# An antibody Fv on the helices of a Streptomyces HEAT repeat protein

The surface covered by this antibody Fv is mostly helical, with nonpolar side chains set among aspartates and arginines and a loop along one edge. It belongs to a HEAT repeat domain-containing protein from Streptomyces, and the sequence may represent just one domain. All structures and binding effects here are computed rather than measured, and they may be mistaken.

Target: MGLTVRVERRIAEDFPGREGEVVGDLLTELVNHLTDRGDQEDKERIAAATLLCGQGRVDRLLDAVQLAKEDWRDVLVGAGLADAGWRERLEADFGPAASSG

Starting Fv: VH: QVQLVQSGAEVKKPGSSVKVSCKASGGTINSRTIGWVRQAPGQGLEWVGSVFIFYDITNYARKFQGRVTITADKSSNIAYMELTSLRFEDTAVYYCARVRFYSESISSNKFSALLDVWGQGTTVTVSS VL: QSALTQPPSASGSPGQSVTISCTGTYNEVGLYDYVSWYQQHAGKVPKLMIFEDSKRPSGVPDRFSGSKSGNTASLTVSGLQAEDEADYYCSSFDLKATRVVFGGGTKLTVL

The predicted pose of the binder on its target:
């Protein structure tokens, strides 16, 4: 199960180079930990919220991944992706969903 | 089990400031939200604001915007609430509380906030 | 101003049931997805009694029950006991504003 194109693009923007590869692996492992049969949209939402909580810093992202594993509710509320308007906010921060990705 | 222990009572003059501390023991608050609630004498509970400690994100009730600052020191496991430009009507007991978020499922988009652990309260008296 | 309206007082005799209402006062802040209830004895800190409309934390007796219908939540205390005399607050969460809202409180008297 992979990350979406817009999430991968944001990883590269926030974490250039080797750090981005590490972050990508951490977020992939996170979404696979939470649900193997879950909605891809749910996985993207949690991954995006976790990435936003990291604020471009690997040390914060490691902590955000651990928080999301313990309680995904906290990362969604903290990132502003918890309410029914979450898709519009995700699009504002990450761009529109790509038809290929 | 997390316990919250607050700093002692304060007597302040109008126009001054007060800073109340809230120390956690028996667990960390580093990945949690701490909220502040006040209660004026004979009155109900009133939300002041919160800090999402992990994110360094604060939210303040509109009534307190510009006068309150809520912070946390992750290394000491202490949260703080500072209220400035004190008025007589700021006389109240100020509580800190740990906030937990609850939701049945991610797709519901419905979340509740639970104040499940409370500090003992700090009485702030504003008098001339 | 509170968006949640409670009666200022309620009373009952030992053994009876008392229901305290909490109605959304519709404004910019009218969130009633989930309601929680807090009990506060005089001079004591509040205690969470009900969350998610009807769920009880561990240690809260089952004679405390919660329900919600439309824009009104209810706390029912059955088998009323003297120690139930306290103030009761409903609460909801405004998710968009990331803000907790409390009702005005209800003083429950046991006669």
């Amino acid at each position: 199960m992979g990350l979406t194109v817009r999430v991968e693009r944001r990883i590269a923007e926030d974490f250039p180079g080797r750090e981005g590869e590490v972050v990508g692996d951490l977020l992939t492992e996170l979404v696979n930990h939470l649900t193997d049969r879950g909605d891809q949209e749910d996985k993207e939402r949690i991954a995006a919220a976790t990435l936003l909580c990291g604020q471009g810093r690997v040390d914060r992202l490691l902590d955000a991944v651990q928080l999301a594993k313990e309680d995904w509710r906290d990362v969604l509320v903290g990132a502003g992706l918890a309410d029914a308007g979450w898709r519009e906010r995700l699009e504002a921060d990450f761009g529109p969903a790509a038809s290929s990705g | 089990q997390v316990q919250l222990v607050q700093s002692g009572a304060e007597v302040k003059k109008p126009g001054s400031s007060v800073k109340v501390s809230c120390k956690a023991s028996g667990g960390t608050i580093n990945s949690r939200t701490i909220g502040w609630v006040r209660q004026a004498p004979g009155q109900g509970l009133e939300w002041v604001g919160s800090v999402f400690i992990f994110y360094d994100i604060t939210n303040y009730a509109r009534k307190f915007q510009g006068r309150v600052t809520i912070t946390a020191d992750k290394s000491s496991n202490i949260a703080y609430m500072e209220l400035t430009s004190l008025r007589f009507e700021d006389t109240a007991v100020y509580y800190c509380a740990r906030v937990r978020f609850y939701s049945e499922s991610i797709s519901s988009n419905k979340f509740s906030a639970l104040l499940d652990v409370w500090g003992q309260g700090t009485t702030v008296t504003v008098s001339s | 101003q509170s968006a949640l309206t409670q009666p200022p007082s309620a009373s009952g005799s030992p053994g009876q049931s008392v229901t305290i209402s909490c109605t959304g006062t519709y404004n910019e802040v009218g969130l009633y997805d989930y309601v929680s209830w807090y009990q506060q004895h005089a001079g004591k800190v509040p205690k969470l009694m009900i969350f998610e409309d009807s769920k009880r934390p561990s240690g809260v007796p089952d004679r405390f029950s919660g329900s919600k219908s439309g824009n009104t939540a209810s706390l029912t205390v059955s088998g009323l006991q003297a120690e139930d005399e306290a103030d009761y607050y409903c609460s909801s969460f405004d998710l968009k504003a990331t803000r907790v809202v409390f009702g005005g409180g209800t003083k429950l008297t046991v006669l």

Residues are numbered sequentially along each chain, without an antibody numbering scheme. Binder residues are marked VH or VL. Each round is compared with the reference, the best design so far, which at first is the starting Fv.

## CDR-H3 and its neighbors

Round 1 makes the replacement VH Phe101Arg, and predicted binding is greatly reduced. In the reference, this CDR-H3 phenylalanine rests against target Asp74 and Val77. With arginine, no reliable pose emerges. A positive charge might seem a natural partner for the aspartate, but the flat, nonpolar ring apparently matters more.

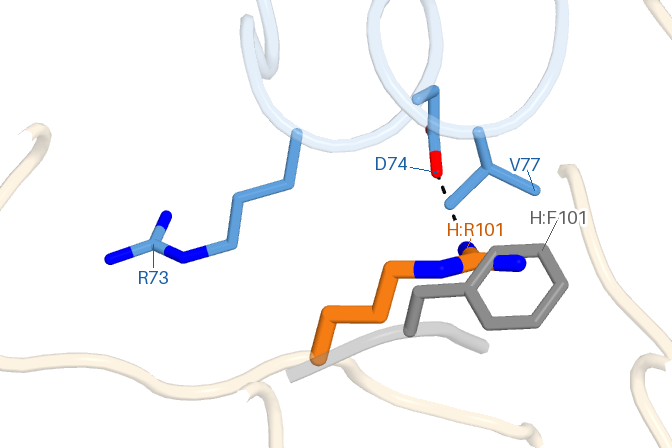
VH Phe101Arg beside target Arg73, Asp74 and Val77, with the old side chain in gray, the new one in orange and target residues in blue. Only one of the repeated predictions is pictured each time, with dashes for its possible hydrogen bonds; the text counts only contacts that most of the models share.

Round 2 combines VH Arg32Asn + Phe111Leu, and predicted binding is sharply reduced. VH Arg32, in CDR-H1, forms a salt bridge with target Asp74, while VH Phe111, in CDR-H3, lies against target Trp72, Arg73, Leu76, Val77 and Ala82. The variant gives up both a charge and an aromatic ring and has no dependable pose, so this round cannot separate their effects.

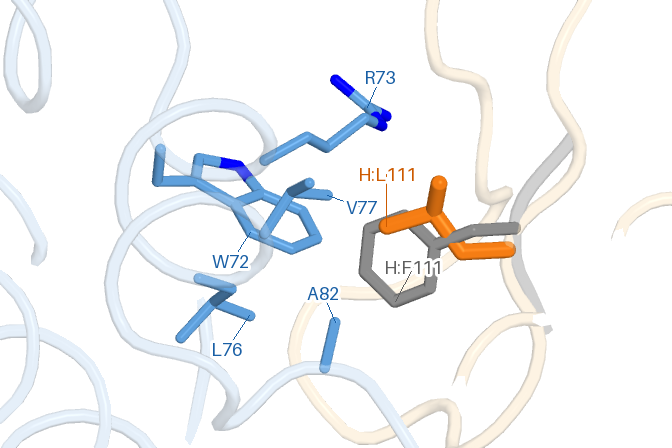
VH Phe111Leu with target Trp72, Arg73, Leu76, Val77 and Ala82.

In round 3, VH Phe111Tyr, predicted binding is improved, and the variant becomes the reference. Tyrosine stays against target Arg73, Val77 and Ala82 but leaves Trp72 and Leu76. Its hydroxyl may suit the partly polar surroundings, although no new hydrogen bond appears and the contacts do not explain the gain.

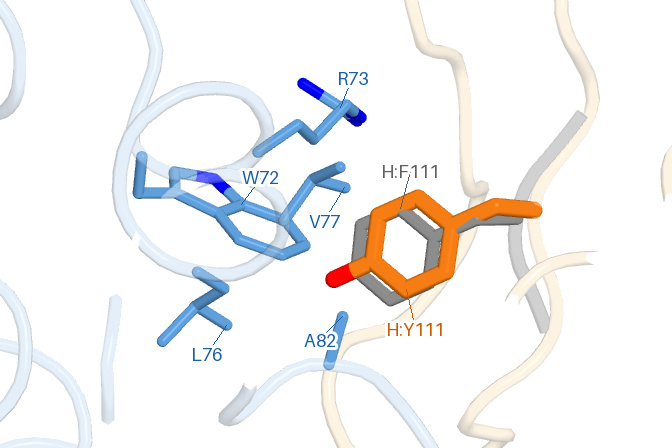
VH Phe111Tyr with target Trp72, Arg73, Leu76, Val77 and Ala82.

Round 4 enlarges that ring with VH Tyr111Trp, and predicted binding is reduced. Tryptophan keeps the tyrosine's contacts, reaches target Trp72 and Leu76, and hydrogen-bonds to the backbone of target Ala82. Meanwhile, VH Asn109 loses its hydrogen bond to target Arg45 and its packing against Asp83 and Ala84. The bulkier ring seems to gain its contacts at a neighbor's expense, and tyrosine stays.

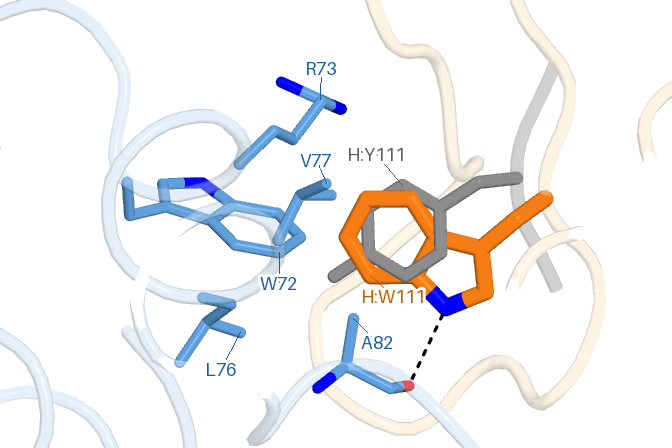
VH Tyr111Trp with target Trp72, Arg73, Leu76, Val77 and Ala82.

Round 5 brings VH Phe101Thr, which leaves predicted binding reduced. Threonine makes a hydrogen bond to target Asp74 but gives up the ring's contact with target Val77, and VH Tyr111 loses that valine too. An exposed hydrogen bond, which must compete with water, is probably poor compensation for uncovering a nonpolar side chain.

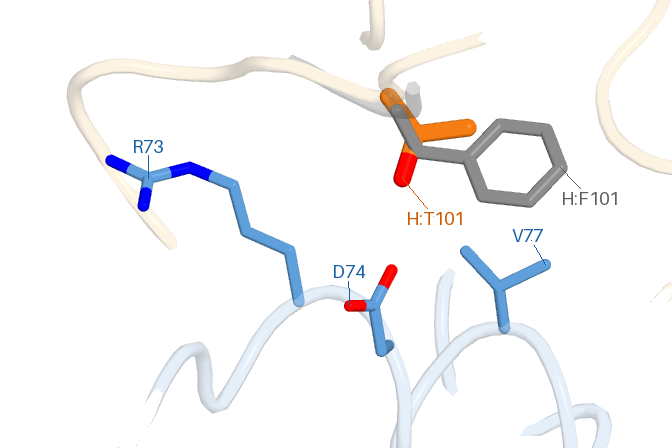
VH Phe101Thr near target Arg73, Asp74 and Val77.

Round 6 moves to CDR-L3 with VL Leu95Met, and predicted binding is reduced. Leucine touches target Val77, Ala82 and Asp83, whereas methionine keeps only Ala82 and Asp83. The lost contact need not be the cause, since the more flexible methionine may also be costlier to hold in place.

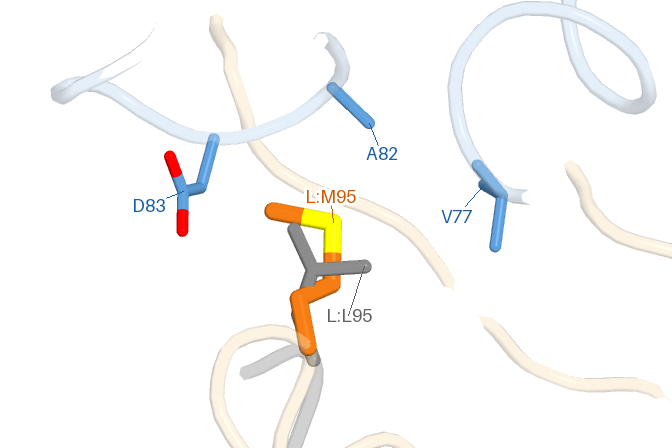
VL Leu95Met near target Val77, Ala82 and Asp83.

With VH Arg100Gly + Phe101Ile in round 7, predicted binding is heavily reduced. In the reference, VH Arg100 only grazes target Asp71, and VH Phe101 covers target Val77. The variant has no trustworthy pose. Glycine may loosen CDR-H3, and branched isoleucine may be a poor substitute for a flat ring, but either or both could be responsible.

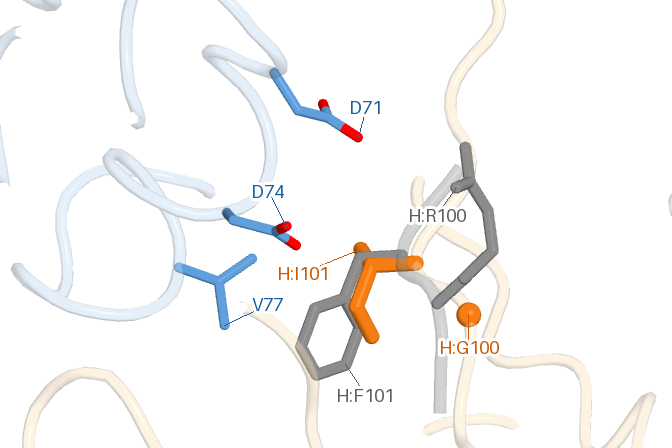
VH Arg100Gly + Phe101Ile with target Asp71, Asp74 and Val77.

## CDR-H1 and CDR-H2 along the target's Arg60 to Glu70 stretch

Round 8 introduces VH Ser31Arg in CDR-H1, and predicted binding is improved. Serine just brushes target Leu67, Glu70 and Asp74. Arginine forms salt bridges with target Asp63 and Glu70 and lies along Gln66 and Leu67. Its shape plausibly suits this helix, with a hydrocarbon stem for the leucine and a positive tip for the acids.

Elsewhere, VH Ile106 trades packing on target Arg45 and Leu76 for Thr35, and VH Ser108 gains a backbone hydrogen bond to target Arg45. This variant is the new reference.

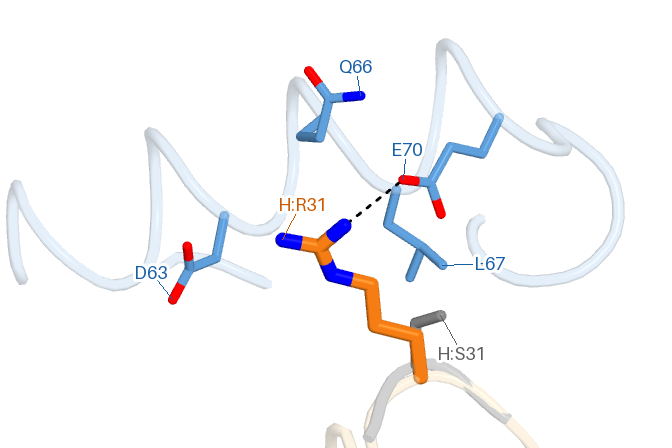
VH Ser31Arg with target Asp63, Gln66, Leu67 and Glu70.

Round 9 changes CDR-H2 with VH Phe54Val + Tyr55Asn, and predicted binding is improved. VH Phe54 touches target Asp63, Ala64 and Leu67 and has a backbone hydrogen bond to Arg60, whereas valine packs against Arg60, Asp63 and Ala64. VH Tyr55 lies on target Cys53 and Gly78 and hydrogen-bonds to the Val75 backbone. Asparagine instead bonds to the Cys53 backbone, touches Gln55 and Arg60, and makes a backbone hydrogen bond to Arg60.

VH Phe52 now reaches target Cys53 and Leu67, and VH Arg31 adds packing on target Asp63, while the contacts just gained by VH Ile106 and Ser108 disappear. Smaller side chains may let the loop settle more snugly, though neither replacement can be credited alone. Both pass into the reference.

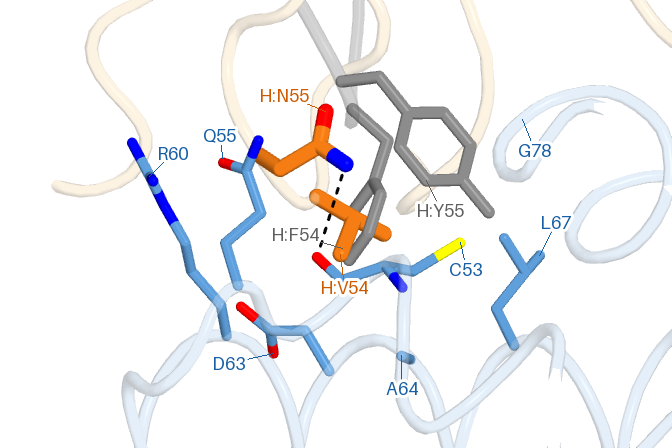
VH Phe54Val + Tyr55Asn with target Cys53, Gln55, Arg60, Asp63, Ala64, Leu67 and Gly78.

## Around target Arg73 and Asp74

For round 10, the replacements are VH Phe101Tyr + Ser103Pro, and predicted binding is reduced. Tyrosine touches target Asp74 and Val77, as phenylalanine does. Proline, also in CDR-H3, keeps serine's backbone hydrogen bond to target Arg73 and adds packing on Trp72 and Arg73. However, VH Tyr102 leaves target Arg73, and VH Asn109 loses its hold on target Arg45 and Asp83. Proline's rigidity could be reshaping the loop, but the added tyrosine hydroxyl cannot be ruled out.

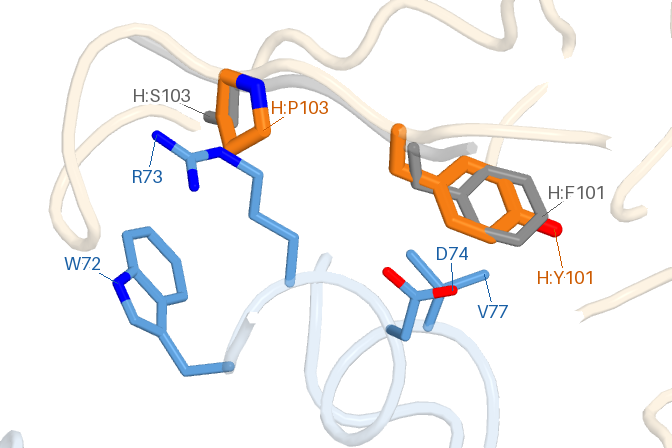
VH Phe101Tyr + Ser103Pro with target Trp72, Arg73, Asp74 and Val77.

Round 11 tests VH Phe101Asp, and predicted binding is reduced by a wide margin. The ring that covers target Asp74 and Val77 is gone, and no convincing pose remains. Aspartate would offer little to the valine and put like charges together. Since arginine and threonine also fare worse here, losing the ring is the likely common factor.

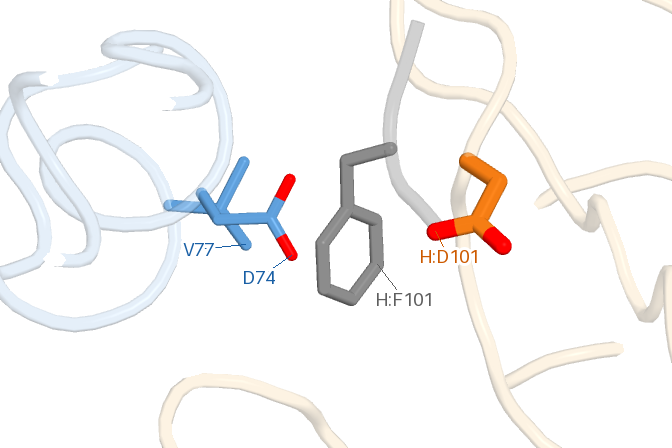
VH Phe101Asp laid onto the earlier design's pose, beside target Asp74 and Val77.

Round 12 pairs VH Arg32His + Asn55Tyr, and predicted binding is strongly reduced. VH Arg32 has salt bridges to target Asp71 and Asp74, while histidine holds no stable contact. Tyrosine gives up asparagine's hydrogen bonds to target Cys53 and Arg60. It spreads over target Cys53, Ala64, Leu67, Asp74, Val75 and Gly78 and bonds to the Val75 backbone.

The neighbors shift as well. VH Phe52 trades target Cys53 for Val77, VH Val54 gains target Leu67, VH Asp56 packs on target Arg60, and VH Arg31 loses packing on target Asp63 and Leu67. The large ring may be displacing better interactions, but its effect is entangled with the lost charge.

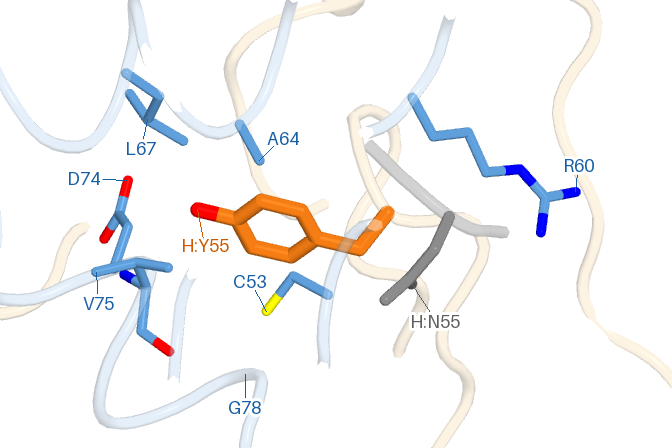
VH Asn55Tyr with target Cys53, Arg60, Ala64, Leu67, Asp74, Val75 and Gly78.

After VH Ser103Tyr in round 13, predicted binding is greatly reduced. Tyrosine preserves the backbone hydrogen bond to target Arg73, adds a bond to that residue's backbone, and packs on Trp72 and Arg73. VH Arg32 gains target Leu67, and VH Arg100 forms a salt bridge with target Asp71. Against this, VH Tyr111 loses target Arg73 and VL Lys96 loses target Asp83. Crowding is a reasonable guess, as with proline, though the contacts hardly account for so large a drop.

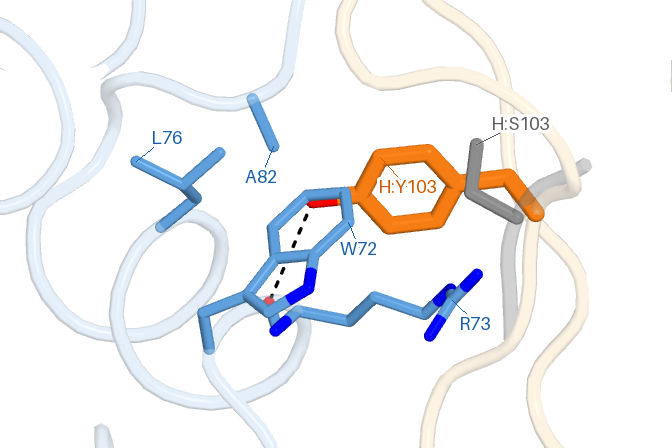
VH Ser103Tyr with target Trp72, Arg73, Leu76 and Ala82.

## The CDR-L3 and CDR-H1 edges

Round 14 shortens a side chain with VL Leu95Val, and predicted binding is essentially unchanged, so leucine stays. Valine keeps target Asp83 but lets go of Val77 and Ala82, while VH Arg32 picks up target Leu67. Methionine also lost Val77 and fared worse, so that contact alone does not explain the results at this position.

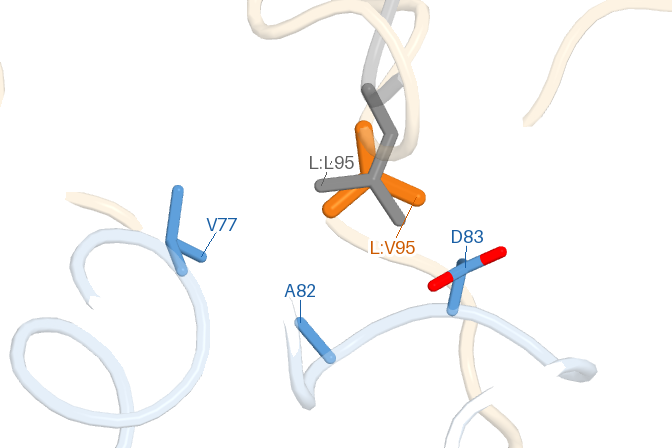
VL Leu95Val near target Val77, Ala82 and Asp83.

Round 15 makes VH Arg32Asn on its own, leaving predicted binding about unchanged and the reference in place. The salt bridges to target Asp71 and Asp74 vanish, and asparagine finds no lasting partner. VH Arg100 forms a salt bridge with target Asp71 and may compensate. This shifts suspicion toward VH Phe111Leu in round 2 and VH Asn55Tyr in round 12, although round 2 had a different reference and histidine was never tested alone.

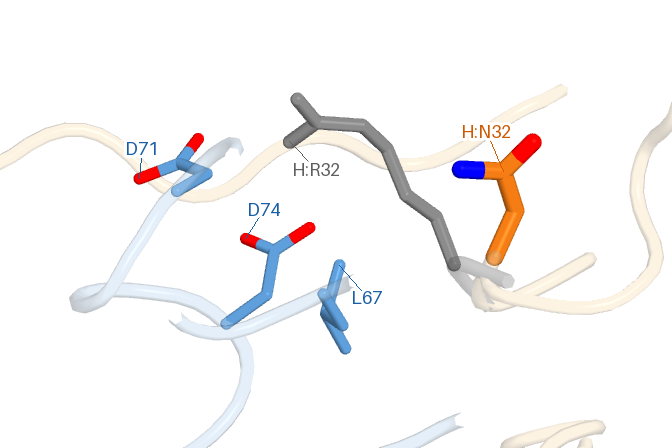
VH Arg32Asn near target Leu67, Asp71 and Asp74.

## The whole interface

The best design is the one from round 9, carrying VH Ser31Arg + Phe54Val + Tyr55Asn + Phe111Tyr. Its predicted binding is greatly improved over the start, and its interface is modelled with confidence.

Final Fv: VH: QVQLVQSGAEVKKPGSSVKVSCKASGGTINRRTIGWVRQAPGQGLEWVGSVFIVNDITNYARKFQGRVTITADKSSNIAYMELTSLRFEDTAVYYCARVRFYSESISSNKYSALLDVWGQGTTVTVSS VL: QSALTQPPSASGSPGQSVTISCTGTYNEVGLYDYVSWYQQHAGKVPKLMIFEDSKRPSGVPDRFSGSKSGNTASLTVSGLQAEDEADYYCSSFDLKATRVVFGGGTKLTVL

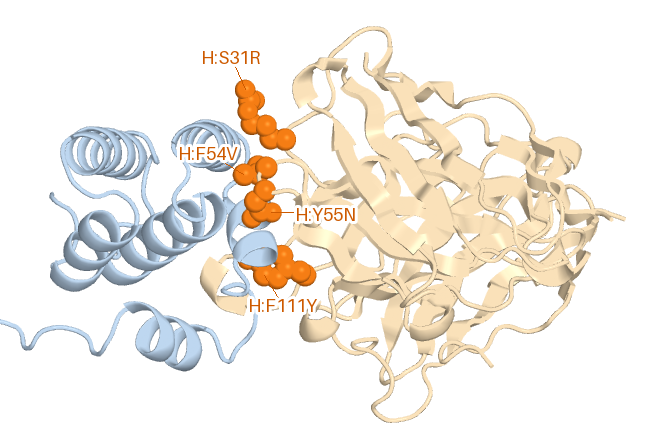
The whole final complex, with the target in pale blue, the binder in pale orange and side chains that differ from the start as orange spheres.

The predictions favor aromatic cover for target Val77, from phenylalanine at VH 101 and tyrosine at VH 111. They also favor arginine at VH 31, reaching target Asp63 and Glu70, and the compact pair of VH Val54 and Asn55 near target Arg60. VH 103 does best as a small serine bonding through its backbone to target Arg73. VH 32 accepts arginine or asparagine, and VL 95 accepts leucine or valine.

VH Phe52, Ile106 and Asn109 also carry the modelled interface, as do salt bridges from VH Asp56 to target Arg60 and from VH Lys74 to target Asp63, though none of these positions was varied.

The predictions argue against charged or small polar side chains at VH 101, bulk at VH 103, tryptophan at VH 111 and methionine at VL 95. On this surface, a replacement that adds contacts of its own can still reduce predicted binding, apparently by disturbing those of its neighbors.